A β-sheet surface that mixes hydrophobic and charged side chains poses a double problem: a binder must cover the greasy patches without stranding the polar groups beside them. The target here, small ribosomal subunit protein bS6 from a Clostridiales bacterium, offers such a surface, bordered by a helix and a loop. All structures and binding effects below are computed, not measured, and may be mistaken.

Target: MSTGYIIISAENAVLGFRNERKPNLSKRRYNMNKYELMYIISCDTAEEKREELIKKFSSYVEAKGGVVEGIDKIGMKKLAYPINFKNEGFYVLMNIQLNPAEVDAMAKLMNITEGIVRQLFVRKEA

Starting binder: QPPRFEIIPNDDGTLDAVLPADPRLNLPGPVVFRFFVGVDPEDPNYEEYAPLIRVWLERKFRQ

Computed backbone of the complex, before any changes:
Amino acid sequence: MSTGYIIISAENAVLGFRNERKPNLSKRRYNMNKYELMYIISCDTAEEKREELIKKFSSYVEAKGGVVEGIDKIGMKKLAYPINFKNEGFYVLMNIQLNPAEVDAMAKLMNITEGIVRQLFVRKEA
Amino acid sequence: QPPRFEIIPNDDGTLDAVLPADPRLNLPGPVVFRFFVGVDPEDPNYEEYAPLIRVWLERKFRQ
């Protein structure tokens, strides 16, 4: 006479959940992080070139498999502290998704791009 | 009105903006924001990121 009854939570099995933590689906779900990318375009840059720069970096993000969620052209602002004797800059904010492995390469590209004064990335919470 | 902060460069090419406790910003204790900028901590020009950080912080604390 079996009075033994095992409460089986096998369908909620935490073990299978842990074991499946390593599936190559992480490759398929590819780890894109959300970032805010803010940068300053030199006040000496003509408006047409500013638009080219904005397009260049939005296209760069897409070429790396990322997403440009939005672009906010904040506009010309007085710099609280001069950068290389400039008192103003044109601020742009991009909300993007990008592979974190690409952030350093993109920052380096922006660091050598004429017309880009400074940039920063902020990782957003998932 | 702008947030006060101190910039601390890190070894990995990031910068920390350290904000002290500030009741005007509803900050009961200090907070740290980390920015990825790809600069060497020995770069003497890391202070030139302050204008970007300030604008970002102003937008962060805007309602």

This 63-residue minibinder meets the target mainly through its third strand and its helix. Each mutant is compared with the reference, the best design so far, and its edits carry forward only if it becomes the new reference.

Taken on its own, R54M appears to be neutral for predicted binding. The binder's helical R54 only grazes target A80, and methionine finds no lasting partner, so little seems to be at stake. The reference keeps R54.

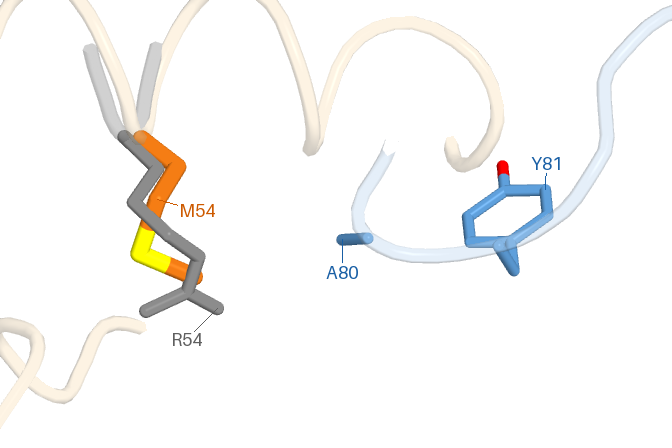
R54M near target A80 and Y81, with the old side chain gray, the new one orange and target residues blue. Throughout, dashed lines are the polar contacts of just the one model drawn; the discussion ignores those that don't recur across predictions.

Applied to this binder, P44V is predicted to be beneficial. Neither proline nor valine at this loop position makes steady contact with the target, so the contacts do not explain the gain. The mutant becomes the reference.

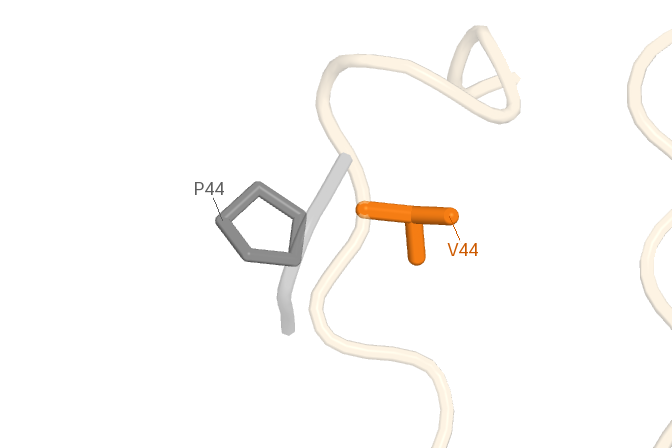
P44V, with the old binder laid onto the new pose and no target residue close enough to draw.

Predicted affinity for the V55E mutant stays about the same. Like valine, the glutamate packs from the helix against target M38, K77 and Y91, and it adds a salt bridge to K77. The cost of taking a charge out of water may cancel that attraction. V55 stays.

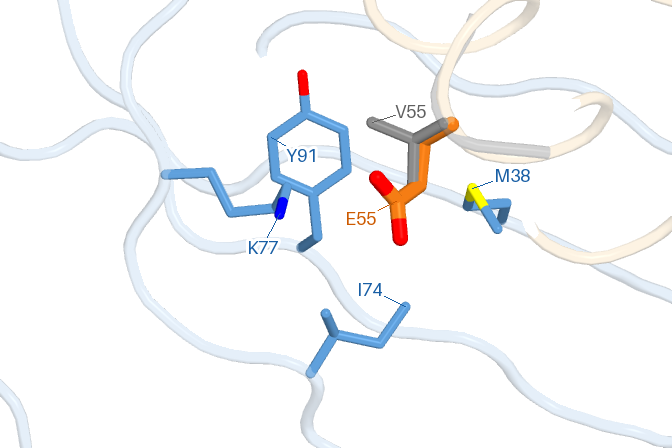
V55E with target M38, I74, K77 and Y91.

Following F36A and V55A together, the modelled complex shows greatly impaired binding. Binder position 36, on the strand, keeps its backbone hydrogen bond to target F121 but no longer packs against V103, D104, A107 or F121. Binder A55 reaches only target Y91, losing M38 and K77. A new hydrogen bond from the binder's G38 backbone to target N111 apparently cannot make up for the lost packing, though the blame cannot be divided between the edits. Both are dropped.

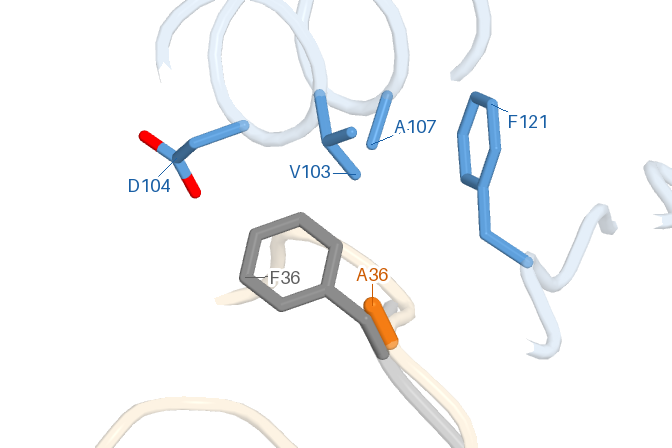
F36A with target V103, D104, A107 and F121.

With L52I, predicted binding holds steady against the reference. Both isomers reach from the helix to target M38, Y39, I40, Y91, R118, Q119 and L120, which suggests that this hollow tolerates different branching at equal volume. L52 is retained.

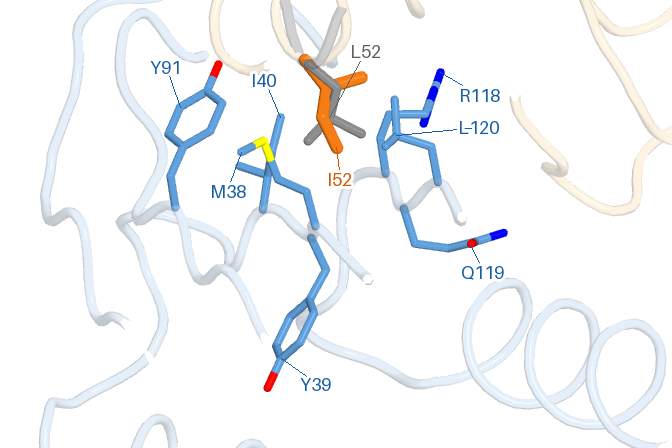
L52I among target M38, Y39, I40, Y91, R118, Q119 and L120.

By itself, F35W appears to disfavor binding strongly in the model. The binder's F35 lies on the strand against target L120 and V122, whereas the mutant cannot be placed with confidence. The larger indole may not fit there. F35 stays.

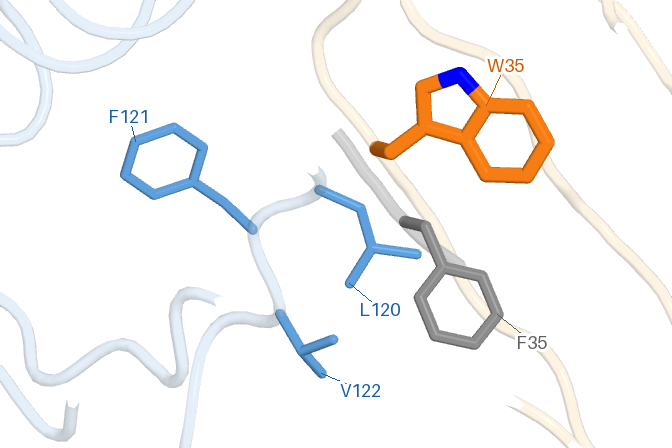
F35W, laid onto the earlier design's pose, with target L120, F121 and V122.

Applied together, E48W and W56R are predicted to be highly detrimental, and no reliable complex emerges. In the reference helix, E48 forms a salt bridge with target R118 and packs against Y81 and I83, while W56 hydrogen-bonds to target E36 and covers M38 and V122. Removing the ion pair or putting a charge on the hydrophobic patch could each be responsible. Neither edit is kept.

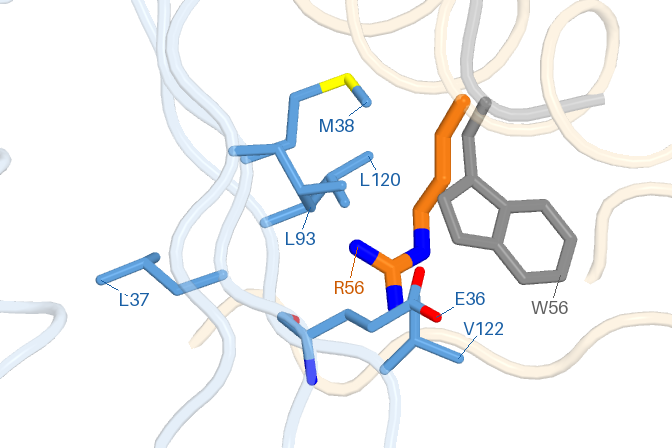
W56R, laid onto the earlier design's pose, with target E36, L37, M38, L93, L120 and V122.

Predicted affinity for the F35Q mutant falls steeply. Glutamine leaves target L120 and V122 to hydrogen-bond with R123, and the binder shifts. Binder F36 now touches target L120 but loses V103, D104 and its backbone bond to F121. The phenyl ring at 35 thus seems to help hold the strand in register, and it is retained.

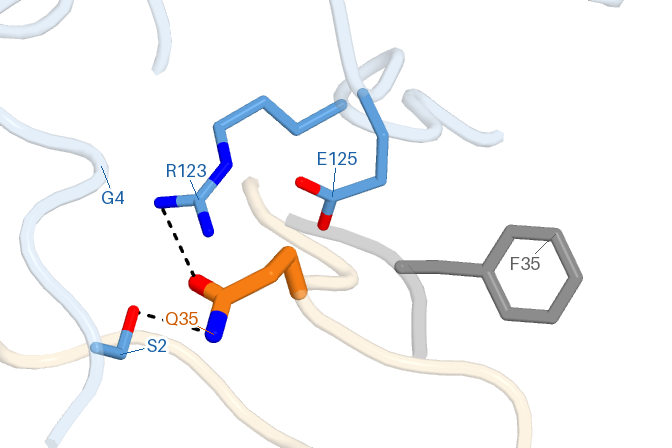
F35Q, with the old binder laid onto the new pose, near target S2, G4, R123 and E125.

Following F36Y and A50L, the complex shows improved predicted binding. Binder Y36 retains the packing on target V103 and F121 and the backbone bond to F121, though not the contacts with D104 and A107. In the helix, L50 reaches target Y81, where alanine had no steady partner. Hydrogen bonds also appear from binder E47 to target Y81, and from the backbones of binder G38 and P51 to target N111 and Y91, respectively. Fuller coverage of Y81 may contribute, but neither edit can be credited alone. Both join P44V in the new reference.

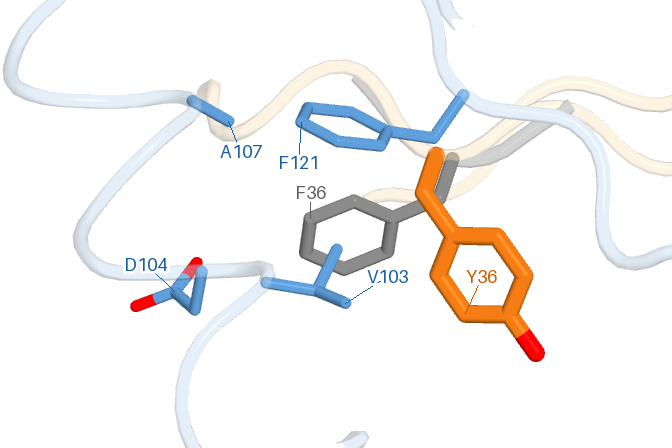
F36Y with target V103, D104, A107 and F121.

With F35M and Y49D, predicted binding deteriorates sharply, and the binder's placement is uncertain. The edits remove the binder's F35 ring from target L120 and V122 and its helical Y49 ring from target R118. Either loss could matter, and the reference is unchanged.

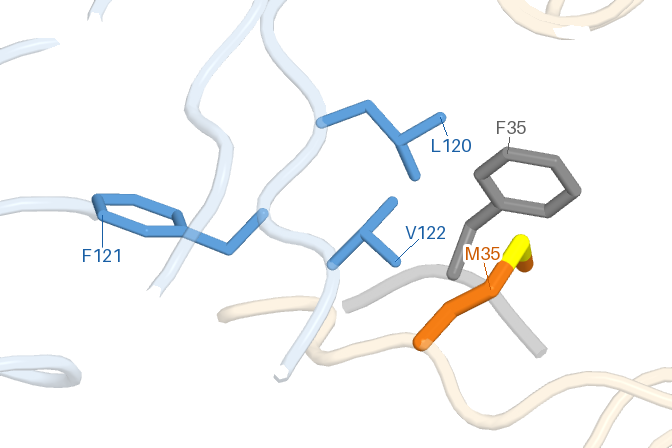
F35M with target L120, F121 and V122.

In isolation, V37I appears to leave predicted binding much as it is. Either residue in this binder loop packs on target L120 and hydrogen-bonds through its backbone to N111 and Q119, so the extra carbon seems to add little. V37 stays.

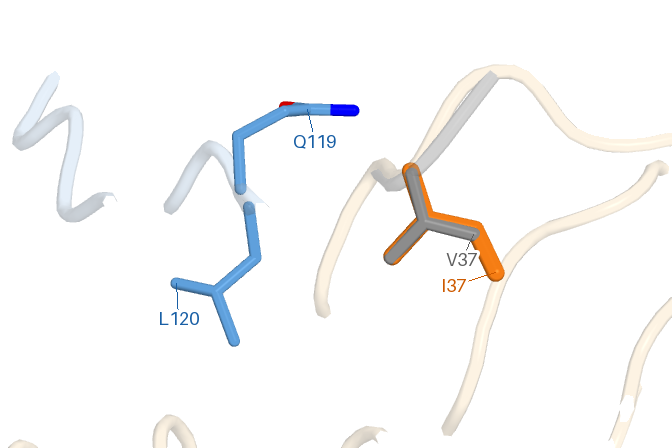
V37I with target Q119 and L120.

V31R is predicted to be neutral for binding the target. On the binder's strand, valine has no steady partner, whereas arginine forms a salt bridge with target E125. Meanwhile binder L50 leaves target Y81, and binder P51 loses its backbone bond to target Y91. Gain and losses may offset each other, and the edit is not adopted.

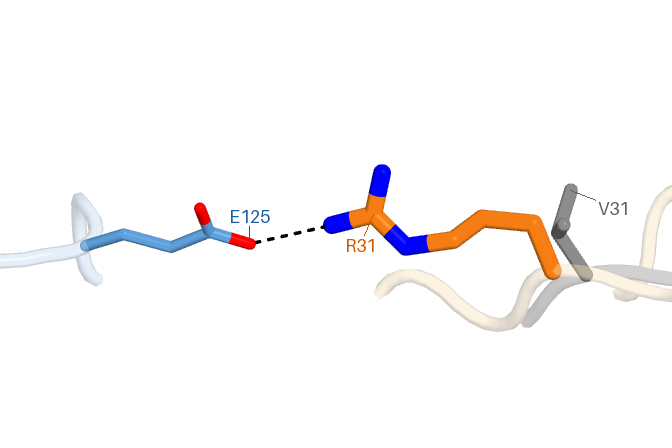
V31R with target E125.

Predicted affinity for the R59Y mutant is essentially unchanged. The helical arginine pairs with target D72 and packs on I74; tyrosine hydrogen-bonds to D72 and packs on D72, I74 and L93. Binder F33, W56 and K60 gain contact with target Y5, but binder E47 and E48 lose target Y81. This looks like an even exchange, and R59 remains.

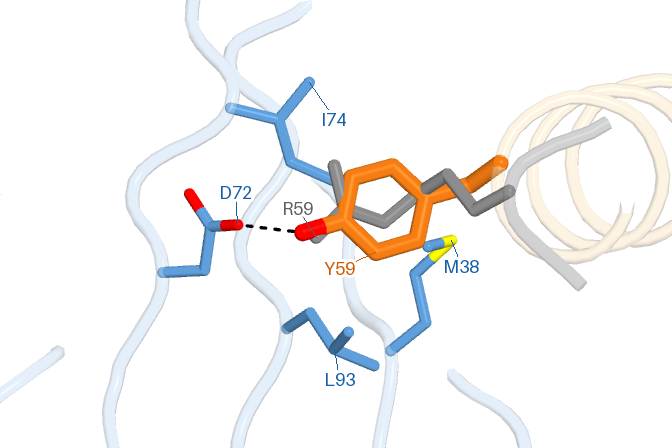
R59Y with target M38, D72, I74 and L93.

Following F35W, now made in the reference carrying Y36 and L50, modelled binding is severely impaired. Tryptophan touches target L120 but not V122, and the binder moves, pulling its V37 off target L120 and bringing its R34 close to the like charge of target R123. A new salt bridge from binder K60 to target E36 does not rescue it. Again the indole seems too bulky, and it is discarded.

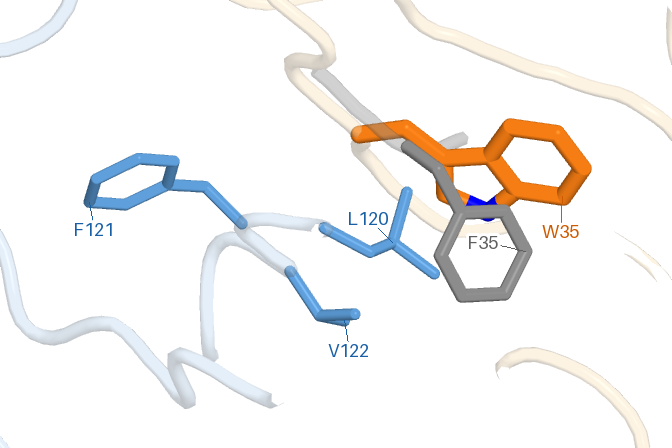
F35W with target L120, F121 and V122.

With Y49K, predicted binding drops far below that of the reference. Tyrosine packs on target R118, whereas lysine turns to L120 and the backbone of Q119. The binder shifts, and its V37 loses target L120 and both backbone bonds, to N111 and Q119. The ring probably steadies the arrangement by lying against the arginine, which a flexible cation would do poorly. Y49 stays.

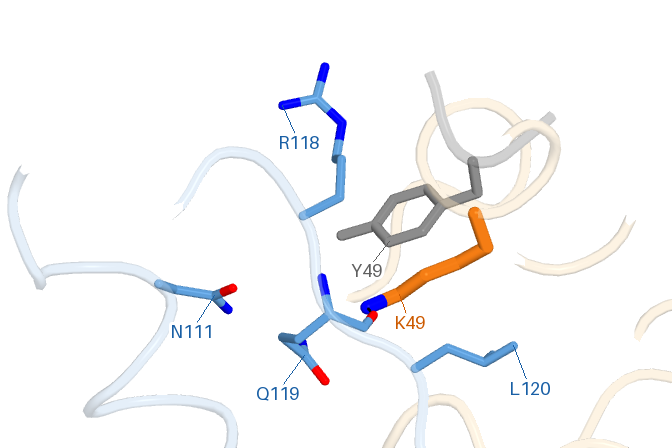
Y49K with target N111, R118, Q119 and L120.

Taken alone, P51D appears neutral for predicted binding. The helical proline packs on target L79 and Y81, with a backbone bond to Y91. Aspartate packs on L79 and A80 and hydrogen-bonds to the backbone of A80 and Y81, while binder L50 and R54 lose their contacts with this target loop. Polar bonds seem to replace packing without net gain, so P51 is kept.

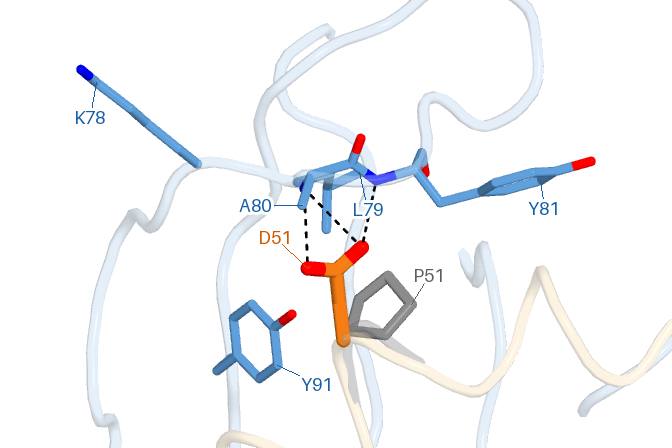
P51D, with the old binder laid onto the new pose, near target K78, L79, A80, Y81 and Y91.

G38H is predicted to be very detrimental. The binder's loop glycine bonds through its backbone to target N111. Histidine bonds to target D104 instead, and binder V37 loses its backbone bonds to target N111 and Q119. Glycine probably permits a close approach or a backbone conformation that histidine cannot, and it is retained.

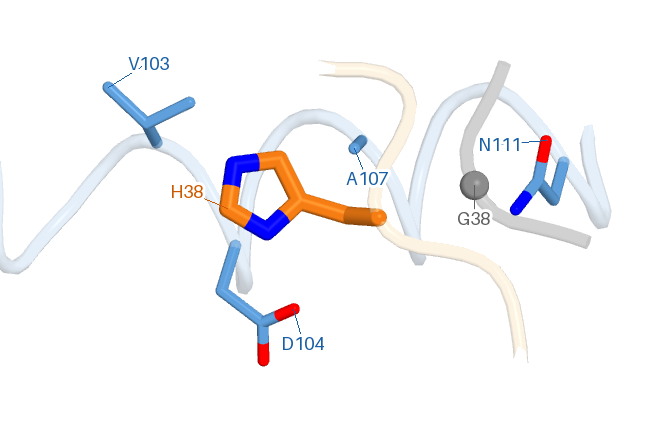
G38H with target V103, D104, A107 and N111.

Predicted affinity for the mutant combining Y49L and L52V goes down sharply. Binder L49 gives up target R118 and merely brushes Q119. Binder V52 keeps target M38, I40 and L120 but no longer reaches Y39, Y91, R118 or Q119. Both the missing ring and an underfilled hollow are plausible causes, and new contacts from binder E48, I53 and K60 do not compensate. Both edits are dropped.

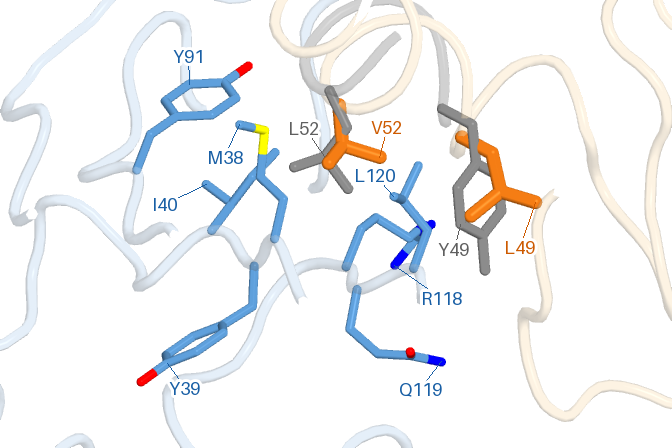
L52V and Y49L with target M38, Y39, I40, Y91, R118, Q119 and L120.

Following E47L and W56Y, the modelled complex binds about as well as before. Binder L47 still packs on target Y81, without glutamate's hydrogen bond. Binder Y56, like tryptophan, covers target M38 and V122 and hydrogen-bonds to E36, which also gains a salt bridge from binder K60. An aromatic donor seems to suit position 56, although the two edits could mask each other. Neither is carried forward.

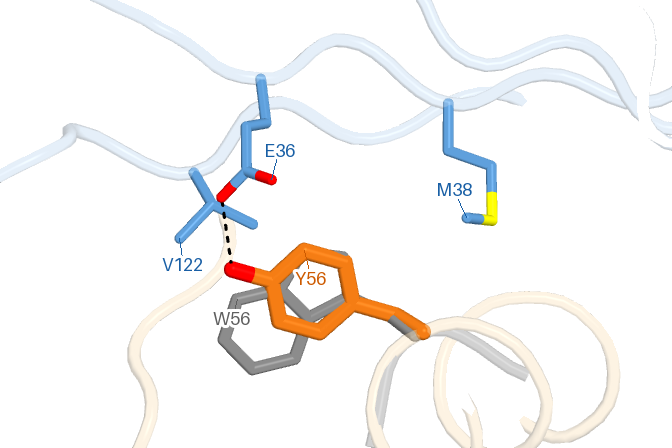
W56Y with target E36, M38 and V122.

The best design overall therefore carries P44V, F36Y and A50L. It is predicted to bind better than the starting binder, and its interface is modelled with confidence.

Final binder: QPPRFEIIPNDDGTLDAVLPADPRLNLPGPVVFRFYVGVDPEDVNYEEYLPLIRVWLERKFRQ

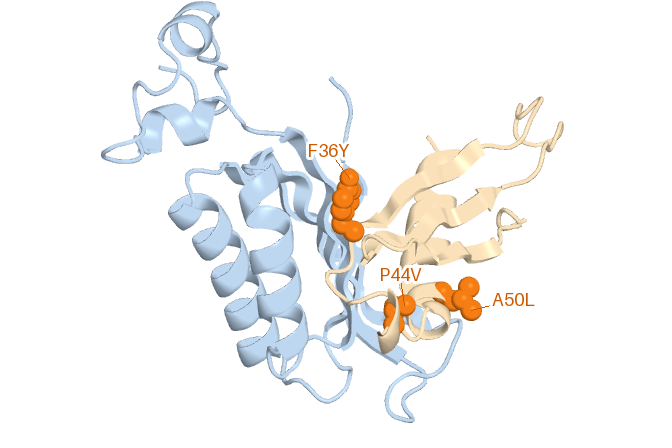
The final complex, with the target pale blue, the binder pale orange and the side chains that differ from the start as orange spheres.

Against this target, the predictions favor a strand and a helix anchored by well-fitted hydrophobic side chains. On the binder's strand, they favor phenylalanine at 35 against target L120 and V122, and an aromatic ring at 36 against target V103 and F121. Valine or isoleucine at 37 and glycine at 38 preserve the backbone bonds to target N111 and Q119.

In the binder's helix, they favor tyrosine at 49 on target R118, and leucine or isoleucine at 52 in the hollow by target M38, I40 and L120. Less certainly, since the evidence comes from paired edits, they favor glutamate at 48 beside target R118, leucine at 50 on target Y81, and an aromatic hydrogen-bond donor at 56 facing target E36. Valine at 44 is favored for reasons the contacts do not reveal.

Binder positions 31, 51, 54, 55 and 59 tolerate the changes tried, but added salt bridges at 31 and 55 bring no predicted gain. The changes to avoid are a bulkier or polar residue at 35, histidine at 38, loss of the ring at 49, and probably shrinking the side chains at 36 and 52.